# Supplementary Note: Sequential edits to a nanobody against a DUF7716 domain-containing protein

The most distinctive feature of this site is a tryptophan near the target's C-terminal end, a broad aromatic surface with acidic residues close by. The target is a DUF7716 domain-containing protein from Actinomycetes, and the binder is a nanobody. Structures and binding effects alike are computed estimates, which only experiments could confirm.

Target sequence: MTWEGVLADVPQFRRELPHVFFQRCPTRGYEPCLAVDEDEFEPNEDVPAVARSRGFTHGLPADDVFQVMENLRQQDPHADRDVLLRAITHSFEWDAFIDLSEI

Starting nanobody sequence: QVQLQESGGGLVQPGGSLRLSCAASGSISSRYSMGWYRQTPGNQRELVATISSKGATKYADSLKGRFTISRENAENTVYLQMNSLKPEDTAIYYCKYTAYPNLATSINYWGQGTQVTVSS

Numbering is sequential along each chain. The tryptophan is target Trp94, at the end of a helix that also carries Ser91, Phe92 and Glu93. The loop Asp95-Ala96-Phe97 follows, and Asp64 lies on a neighboring helix. In the starting model, binder Ser33, Thr50, Ser52, Ala56 and Lys58 lay against Trp94, Arg31 and Lys54 paired with acids, and Tyr100 and Leu103 covered the loop. Each candidate below was compared with the template, the best design up to that point.

## 1. Ile51Tyr/Leu103Arg

Both edits fell in binding loops: Ile51 (CDR2) only grazed target Trp94, whereas Leu103 (CDR3) packed against Asp64, Ser91, Asp95, Ala96 and Phe97, and its backbone hydrogen-bonded to that of Phe97. In the event of Ile51Tyr/Leu103Arg, affinity for the target was predicted to decrease greatly, and the template was kept. Neither new residue was placed reliably. Arginine's bulk and charge probably suited the space held by leucine poorly, though the edits were not separated.

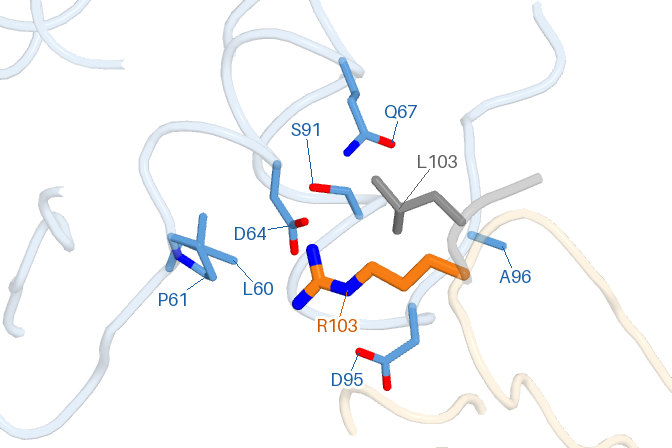
Leu103Arg laid onto the earlier design's pose, with the old side chain gray, the new one orange and target residues, including Asp64, Ser91 and Asp95, blue. Throughout, dashed lines are the polar contacts of just the one model drawn; only those that persist from model to model count as bonds in the text.

## 2. Lys54Leu/Tyr100Asn

Lys54 (CDR2) packed on target Phe92, hydrogen-bonded to its backbone and formed a salt bridge with Asp95. Tyr100 (CDR3) packed on Asp95 and Ala96. The predicted effect of Lys54Leu/Tyr100Asn was strongly unfavorable for binding, so the template stayed. The model gave no dependable contacts for either replacement. Leucine cannot pair with an acid, which may account for part of the loss.

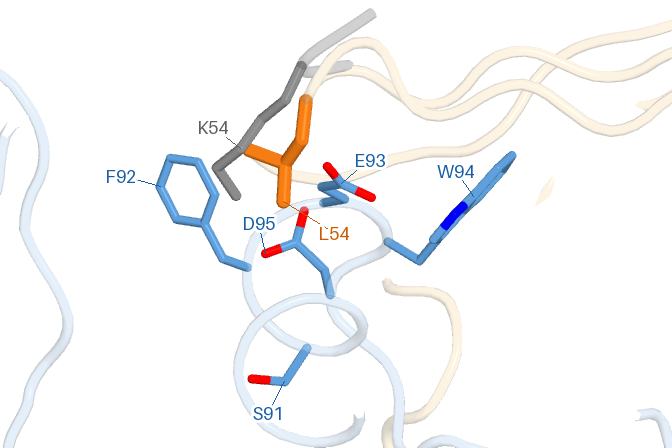
Lys54Leu laid onto the earlier design's pose, near target Phe92, Glu93, Trp94 and Asp95.

## 3. Arg31His

Arg31 (CDR1) formed salt bridges with target Asp64 and Asp95 and packed on the latter. Following Arg31His, the binder was predicted to bind the target far more weakly, and the template was unchanged. His31 had no trustworthy placement. Histidine is shorter and mostly uncharged at neutral pH, so weaker pairing with the two acids may have contributed.

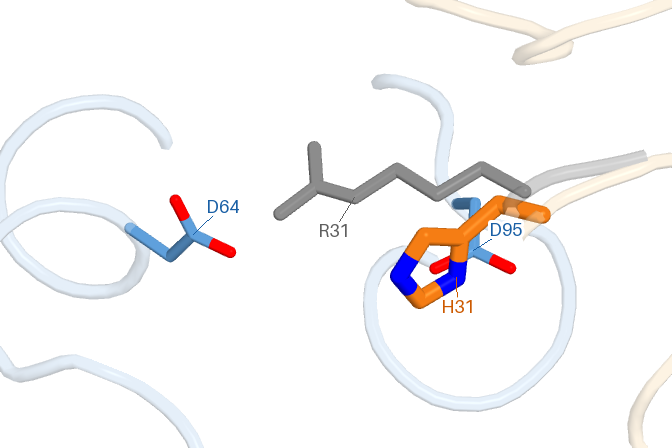
Arg31His laid onto the earlier design's pose, beside target Asp64 and Asp95.

## 4. Ser33Ala/Leu103Tyr

Ser33 (CDR1) packed on target Trp94, and Leu103 filled its usual place among Asp64, Ser91 and the Asp95-Phe97 loop. With Ser33Ala/Leu103Tyr in place, the candidate appeared, by prediction, to underperform the template by a wide margin, and it was dropped. Contacts for both new residues were unresolved. Tyrosine is larger than leucine and may have been crowded, but the alanine edit cannot be excluded as a cause.

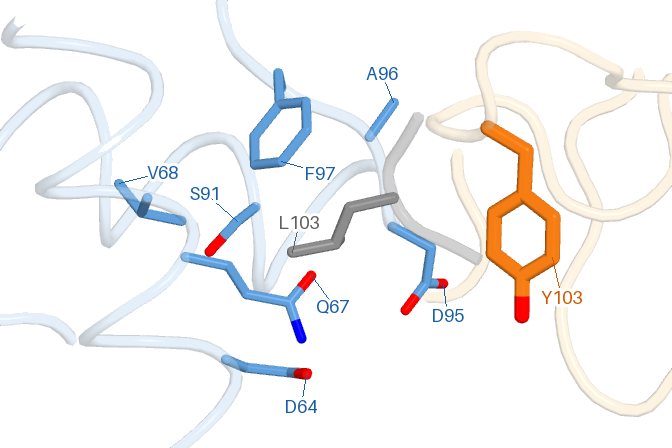
Leu103Tyr laid onto the earlier design's pose, near target Asp64, Val68, Ala96 and Phe97.

## 5. Thr50Asp

Thr50, in CDR2, packed on target Trp94. In terms of predicted binding, Thr50Asp was a large step backward from the template, which was retained. No credible position emerged for Asp50. A likely reason is that a charged carboxylate is a poor partner for an aromatic surface, especially one with acids nearby.

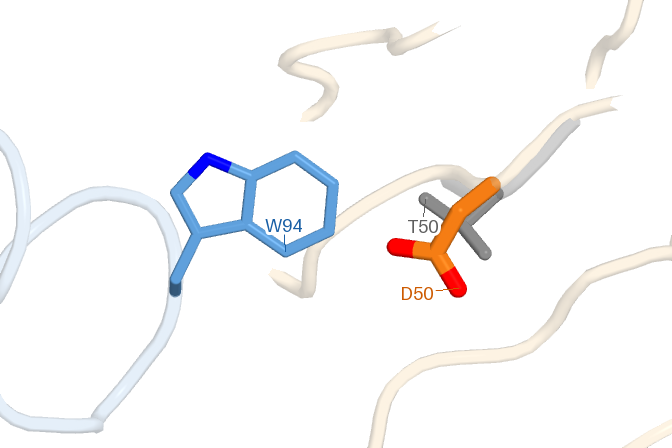
Thr50Asp laid onto the earlier design's pose, facing target Trp94.

## 6. Ile51Pro/Ser52Glu

Ile51 made only marginal contact with target Trp94. Its neighbor Ser52 packed on Trp94 and used its side chain to hydrogen-bond to the backbone of Glu93. In the event of Ile51Pro/Ser52Glu, affinity was predicted to fall sharply; the template remained. Neither residue could be placed with confidence. Glutamate at 52 probably introduced repulsion near target Glu93, while the contribution of proline was left open.

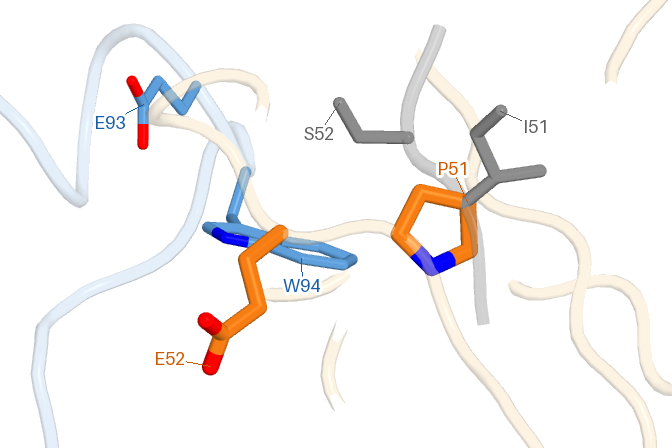
Ser52Glu and Ile51Pro laid onto the earlier design's pose, near target Glu93 and Trp94.

## 7. Tyr100Lys

Tyr100, in CDR3, packed on target Asp95 and Ala96. The predicted effect of Tyr100Lys was favorable for binding, and the candidate became the template. Lys100 kept both packing contacts, and its side chain added a hydrogen bond to the backbone of Asp95, although the backbone bond between Leu103 and Phe97 was lost. A positive charge beside an aspartate plausibly explains the gain.

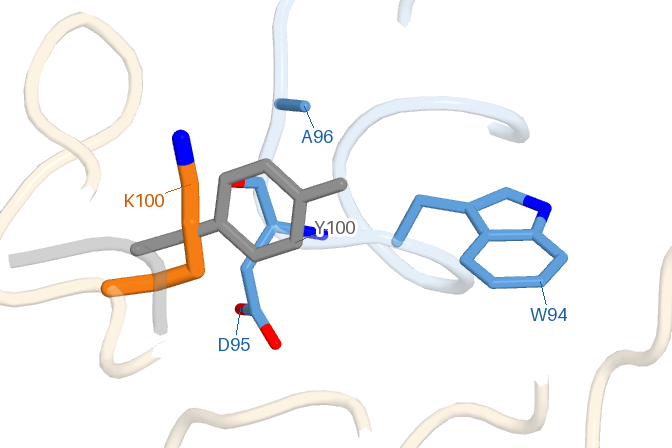
Tyr100Lys, with target Trp94, Asp95 and Ala96.

## 8. Arg31Ala/Lys58Met

In the new template, Arg31 still bridged target Asp64 and Asp95, and Lys58 (CDR2) packed on Trp94. Following Arg31Ala/Lys58Met, the binder was predicted to bind the target much more weakly, and the edits were not carried forward. The model was unsure of both replacements. Two positive charges had been removed opposite an acidic surface, a probable but unseparated cause.

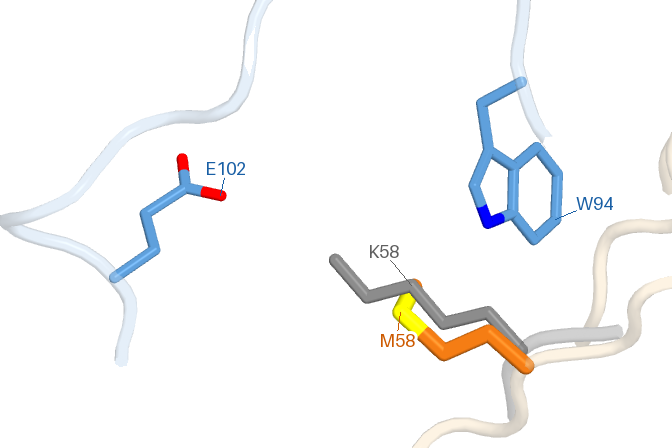
Lys58Met laid onto the earlier design's pose, near target Trp94 and Glu102.

## 9. Ile28Leu

Ile28, in CDR1, had no steady contact with the target. With Ile28Leu in place, the candidate appeared, by prediction, to match the template, which was kept. Leu28 had no steady contact either. The two side chains are similar in size and greasiness, consistent with the lack of change.

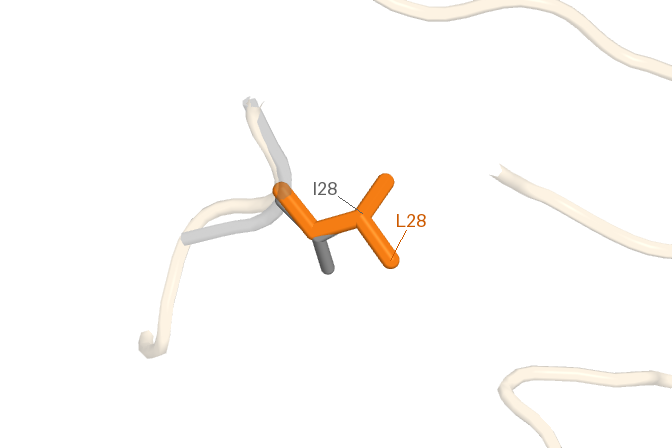
Ile28Leu, with no target residue close enough to be drawn.

## 10. Arg31Leu/Thr50Ser

Arg31 held its salt bridges to target Asp64 and Asp95, and Thr50 packed on Trp94. In terms of predicted binding, Arg31Leu/Thr50Ser was a step backward from the template, which stood. Leu31 still packed on Asp95 and Ser50 on Trp94. Lys58 gained a salt bridge with target Glu102, while Lys54 lost its packing on Glu93. Leucine's inability to pair with the acids may have outweighed the gain.

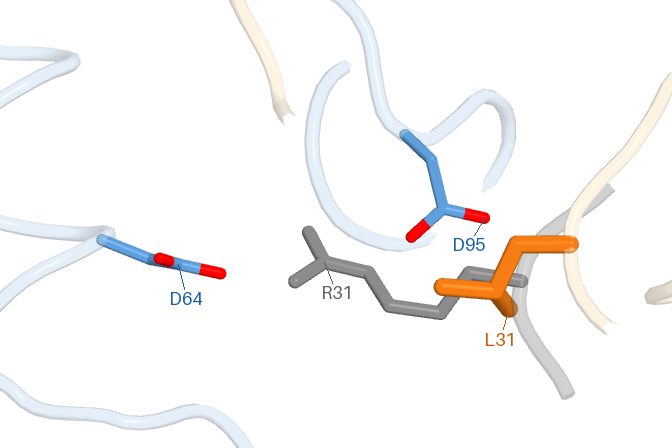
Arg31Leu, beside target Asp64 and Asp95.

## 11. Arg31His

The histidine edit was tried again, now with Lys100 in the template; Arg31 still bridged target Asp64 and Asp95. In the event of Arg31His, affinity was again predicted to decrease greatly, and the template did not change. His31 made no contacts that could be relied on. Reduced positive charge remained a possible reason, but the contacts did not settle the matter.

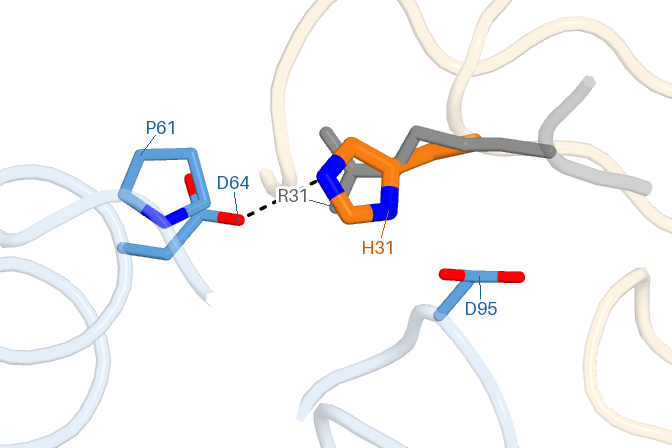
Arg31His, near target Pro61, Asp64 and Asp95.

## 12. Ser53Gly/Leu103Ile

Ser53 (CDR2) had only slight contact with target Asp95, whereas Leu103 packed on Asp64, Ser91, Asp95, Ala96 and Phe97. The predicted effect of Ser53Gly/Leu103Ile was strongly unfavorable for binding, and the template was kept. No firm placement was found for either residue. Isoleucine is as greasy as leucine but differently branched, so shape may matter at 103; glycine's part was not isolated.

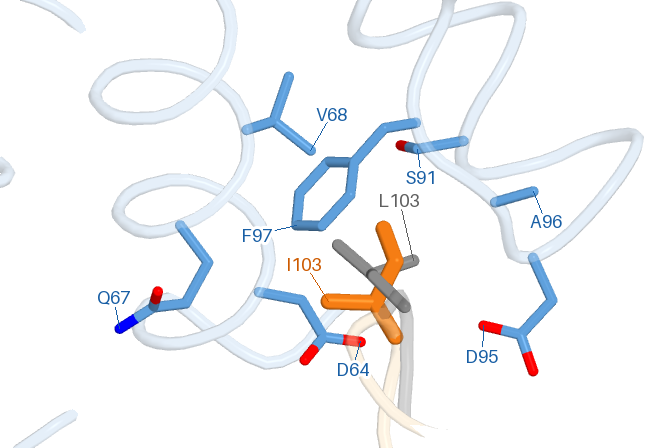
Leu103Ile, near target Asp64, Ser91, Ala96 and Phe97.

## 13. Ser52Asn/Ala56Thr

Ser52 packed on target Trp94 and hydrogen-bonded to the backbone of Glu93; Ala56 (CDR2) packed on both residues. Following Ser52Asn/Ala56Thr, the binder was predicted to bind the target more weakly, and the template stayed. Asn52 kept the Glu93 bond and added one to Asp95, and Thr56 also bonded to the backbone of Glu93. However, Asn52 and Thr50 no longer packed on Trp94, Arg31 lost its salt bridge with Asp95, and Lys54 left Glu93. The new polar contacts probably did not repay those losses.

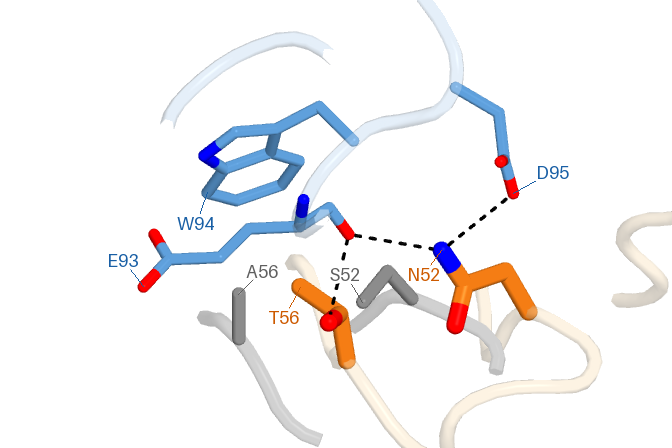
Ser52Asn and Ala56Thr, near target Glu93, Trp94 and Asp95.

## 14. Arg31Lys/Leu103Asn

Arg31 bridged target Asp64 and Asp95, and Leu103 packed among Asp64, Ser91 and the loop. With Arg31Lys/Leu103Asn in place, the candidate appeared, by prediction, to fall far short of the template, and it was set aside. Neither side chain settled into a convincing position. Lysine preserved the charge at 31, so the loss of leucine's greasy surface is one plausible cause, though not a proven one.

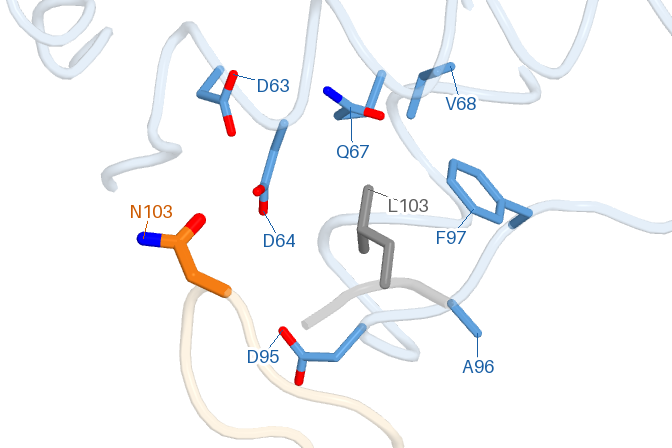
Leu103Asn laid onto the earlier design's pose, near target Asp64, Val68, Ala96 and Phe97.

## 15. Arg31His/Asn108Asp

Arg31 made its salt bridges to target Asp64 and Asp95; Asn108, in CDR3, had no steady target contact. In terms of predicted binding, Arg31His/Asn108Asp was an improvement over the template and replaced it. His31 packed on Asp95 and hydrogen-bonded to it, while Asp108 still lacked steady contact. Arg31His alone had ranked far below this same template, so the gain depended on the pairing. The contacts do not show how residue 108 helped.

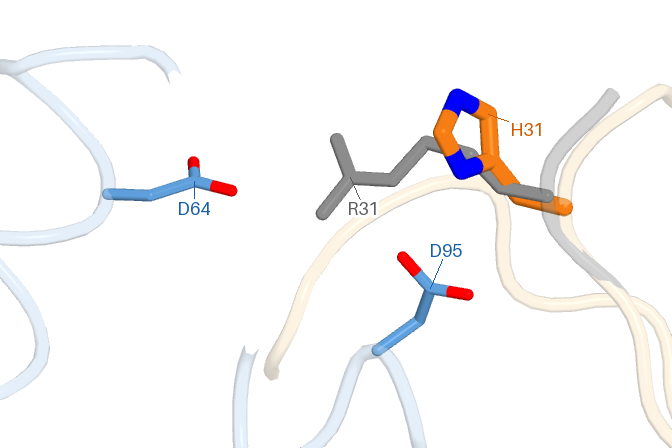
Arg31His, beside target Asp64 and Asp95.

## 16. Ser33Asp/Leu103Glu

Ser33 packed on target Trp94, and Leu103 on Asp64, Ser91, Asp95, Ala96 and Phe97. In the event of Ser33Asp/Leu103Glu, affinity was predicted to drop heavily, leaving the template in place. The model could not fix either residue against the target. Two added negative charges near target Asp64 and Asp95 probably caused repulsion, with the shares unknown.

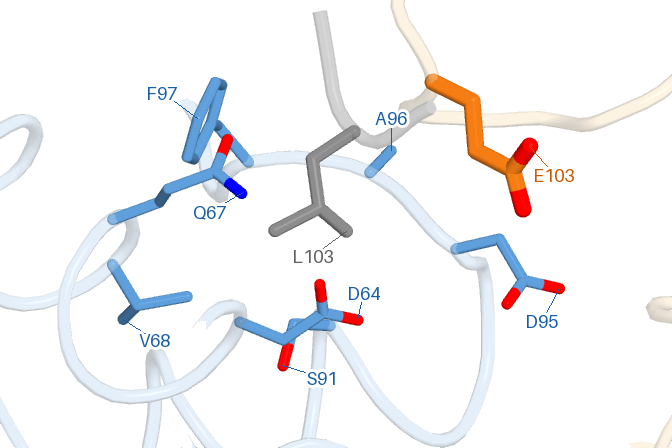
Leu103Glu laid onto the earlier design's pose, near target Asp64, Ser91, Asp95 and Phe97.

## 17. Pro101Leu/Asn102Asp

Both residues lay in CDR3: Pro101 had no steady target contact, and Asn102 only brushed Asp95. The predicted effect of Pro101Leu/Asn102Asp was favorable for binding, and the pair entered the template. The direct contacts of both positions were unchanged. Nearby, Lys100 gained a side-chain hydrogen bond to the backbone of Trp94 and lost its packing on Ala96. That new bond may have helped, but the edits were not tested apart.

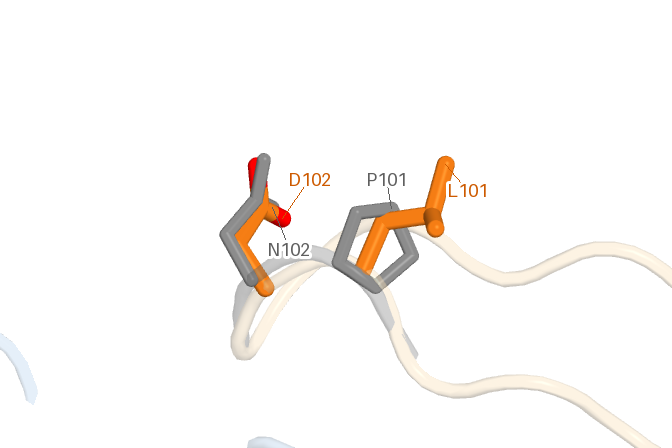
Asn102Asp and Pro101Leu, with no target residue close enough to be drawn.

## 18. Ser52Glu

Ser52 packed on target Trp94 and hydrogen-bonded to the backbone of Glu93. Following Ser52Glu, now without a companion edit, the binder was predicted to bind the target far more weakly, and the template was kept. Glu52 had no well-supported contacts. Repulsion from target Glu93 is again the likely reason.

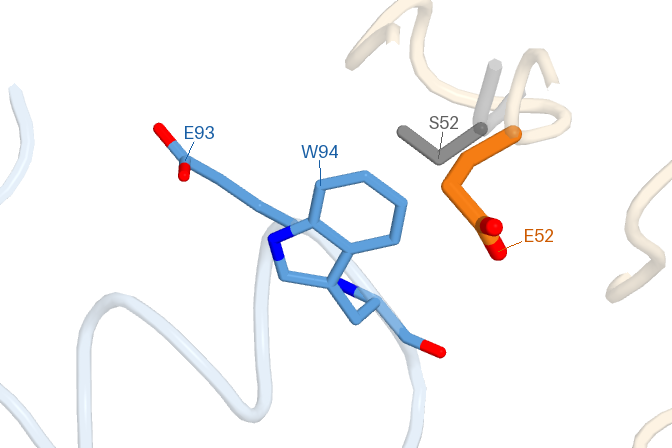
Ser52Glu, near target Glu93 and Trp94.

## 19. Lys54Tyr/Ala104Leu

Lys54 packed on target Phe92 and Glu93, hydrogen-bonded to the backbone of Phe92 and bridged Asp95; Ala104 (CDR3) packed on Phe97. With Lys54Tyr/Ala104Leu in place, the candidate appeared, by prediction, to trail the template badly, and it was rejected. Neither replacement had a reliable placement. Tyrosine lacks the positive charge that paired with Asp95, and leucine may have been too large at 104.

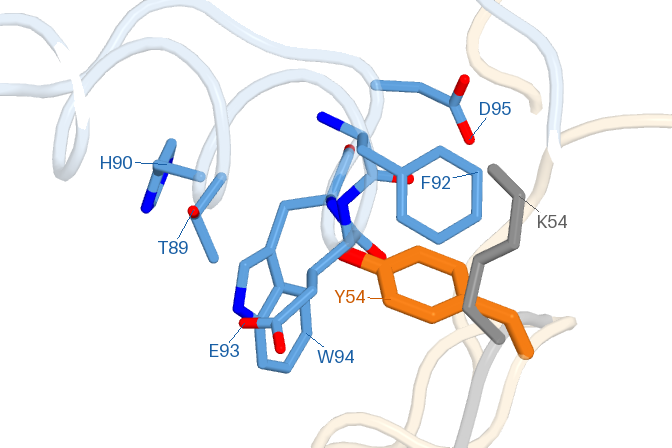
Lys54Tyr laid onto the earlier design's pose, near target Phe92, Glu93, Trp94 and Asp95.

## The resulting design

The best design overall carried Arg31His, Tyr100Lys, Pro101Leu, Asn102Asp and Asn108Asp. It was predicted to bind far better than the starting nanobody, with moderate confidence in the modelled interface.

Final nanobody sequence: QVQLQESGGGLVQPGGSLRLSCAASGSISSHYSMGWYRQTPGNQRELVATISSKGATKYADSLKGRFTISRENAENTVYLQMNSLKPEDTAIYYCKYTAKLDLATSIDYWGQGTQVTVSS

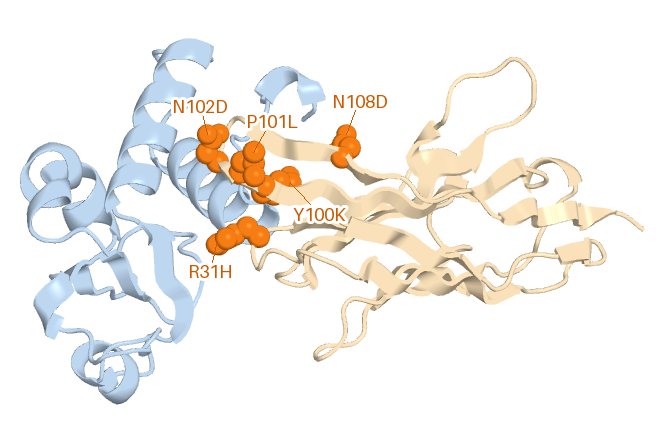
The whole final complex, with the target pale blue, the binder pale orange and the side chains that differ from the start as orange spheres.

## What this target wants from a binder

The predictions favor small CDR2 residues against target Trp94. Serine at 52 and threonine at 50 served well, and an acid at either position was strongly disfavored even as a single edit. Serine at 33 and alanine at 56 were also best left alone, though their replacements were tried only in pairs.

Positive charge is favored opposite the acids. Lysine at 100 was a gain by itself, and lysine at 54 reached both Phe92 and Asp95; its leucine and tyrosine replacements failed, each alongside another edit. Lysine at 58 packed on Trp94 and, in the final model, paired with Glu102. Position 31 is less simple: histidine was favored only together with aspartate at 108, for reasons the contacts leave open.

Leucine at 103 appears to anchor CDR3 against Asp64 and the Asp95-Phe97 loop. Arginine, tyrosine, isoleucine, asparagine and glutamate all fared far worse there, though always with a second edit. The predictions therefore favor keeping that leucine, keeping acids away from Trp94 and Glu93, and exploring CDR3 positions with little direct contact, where leucine at 101 and aspartate at 102 were jointly favorable.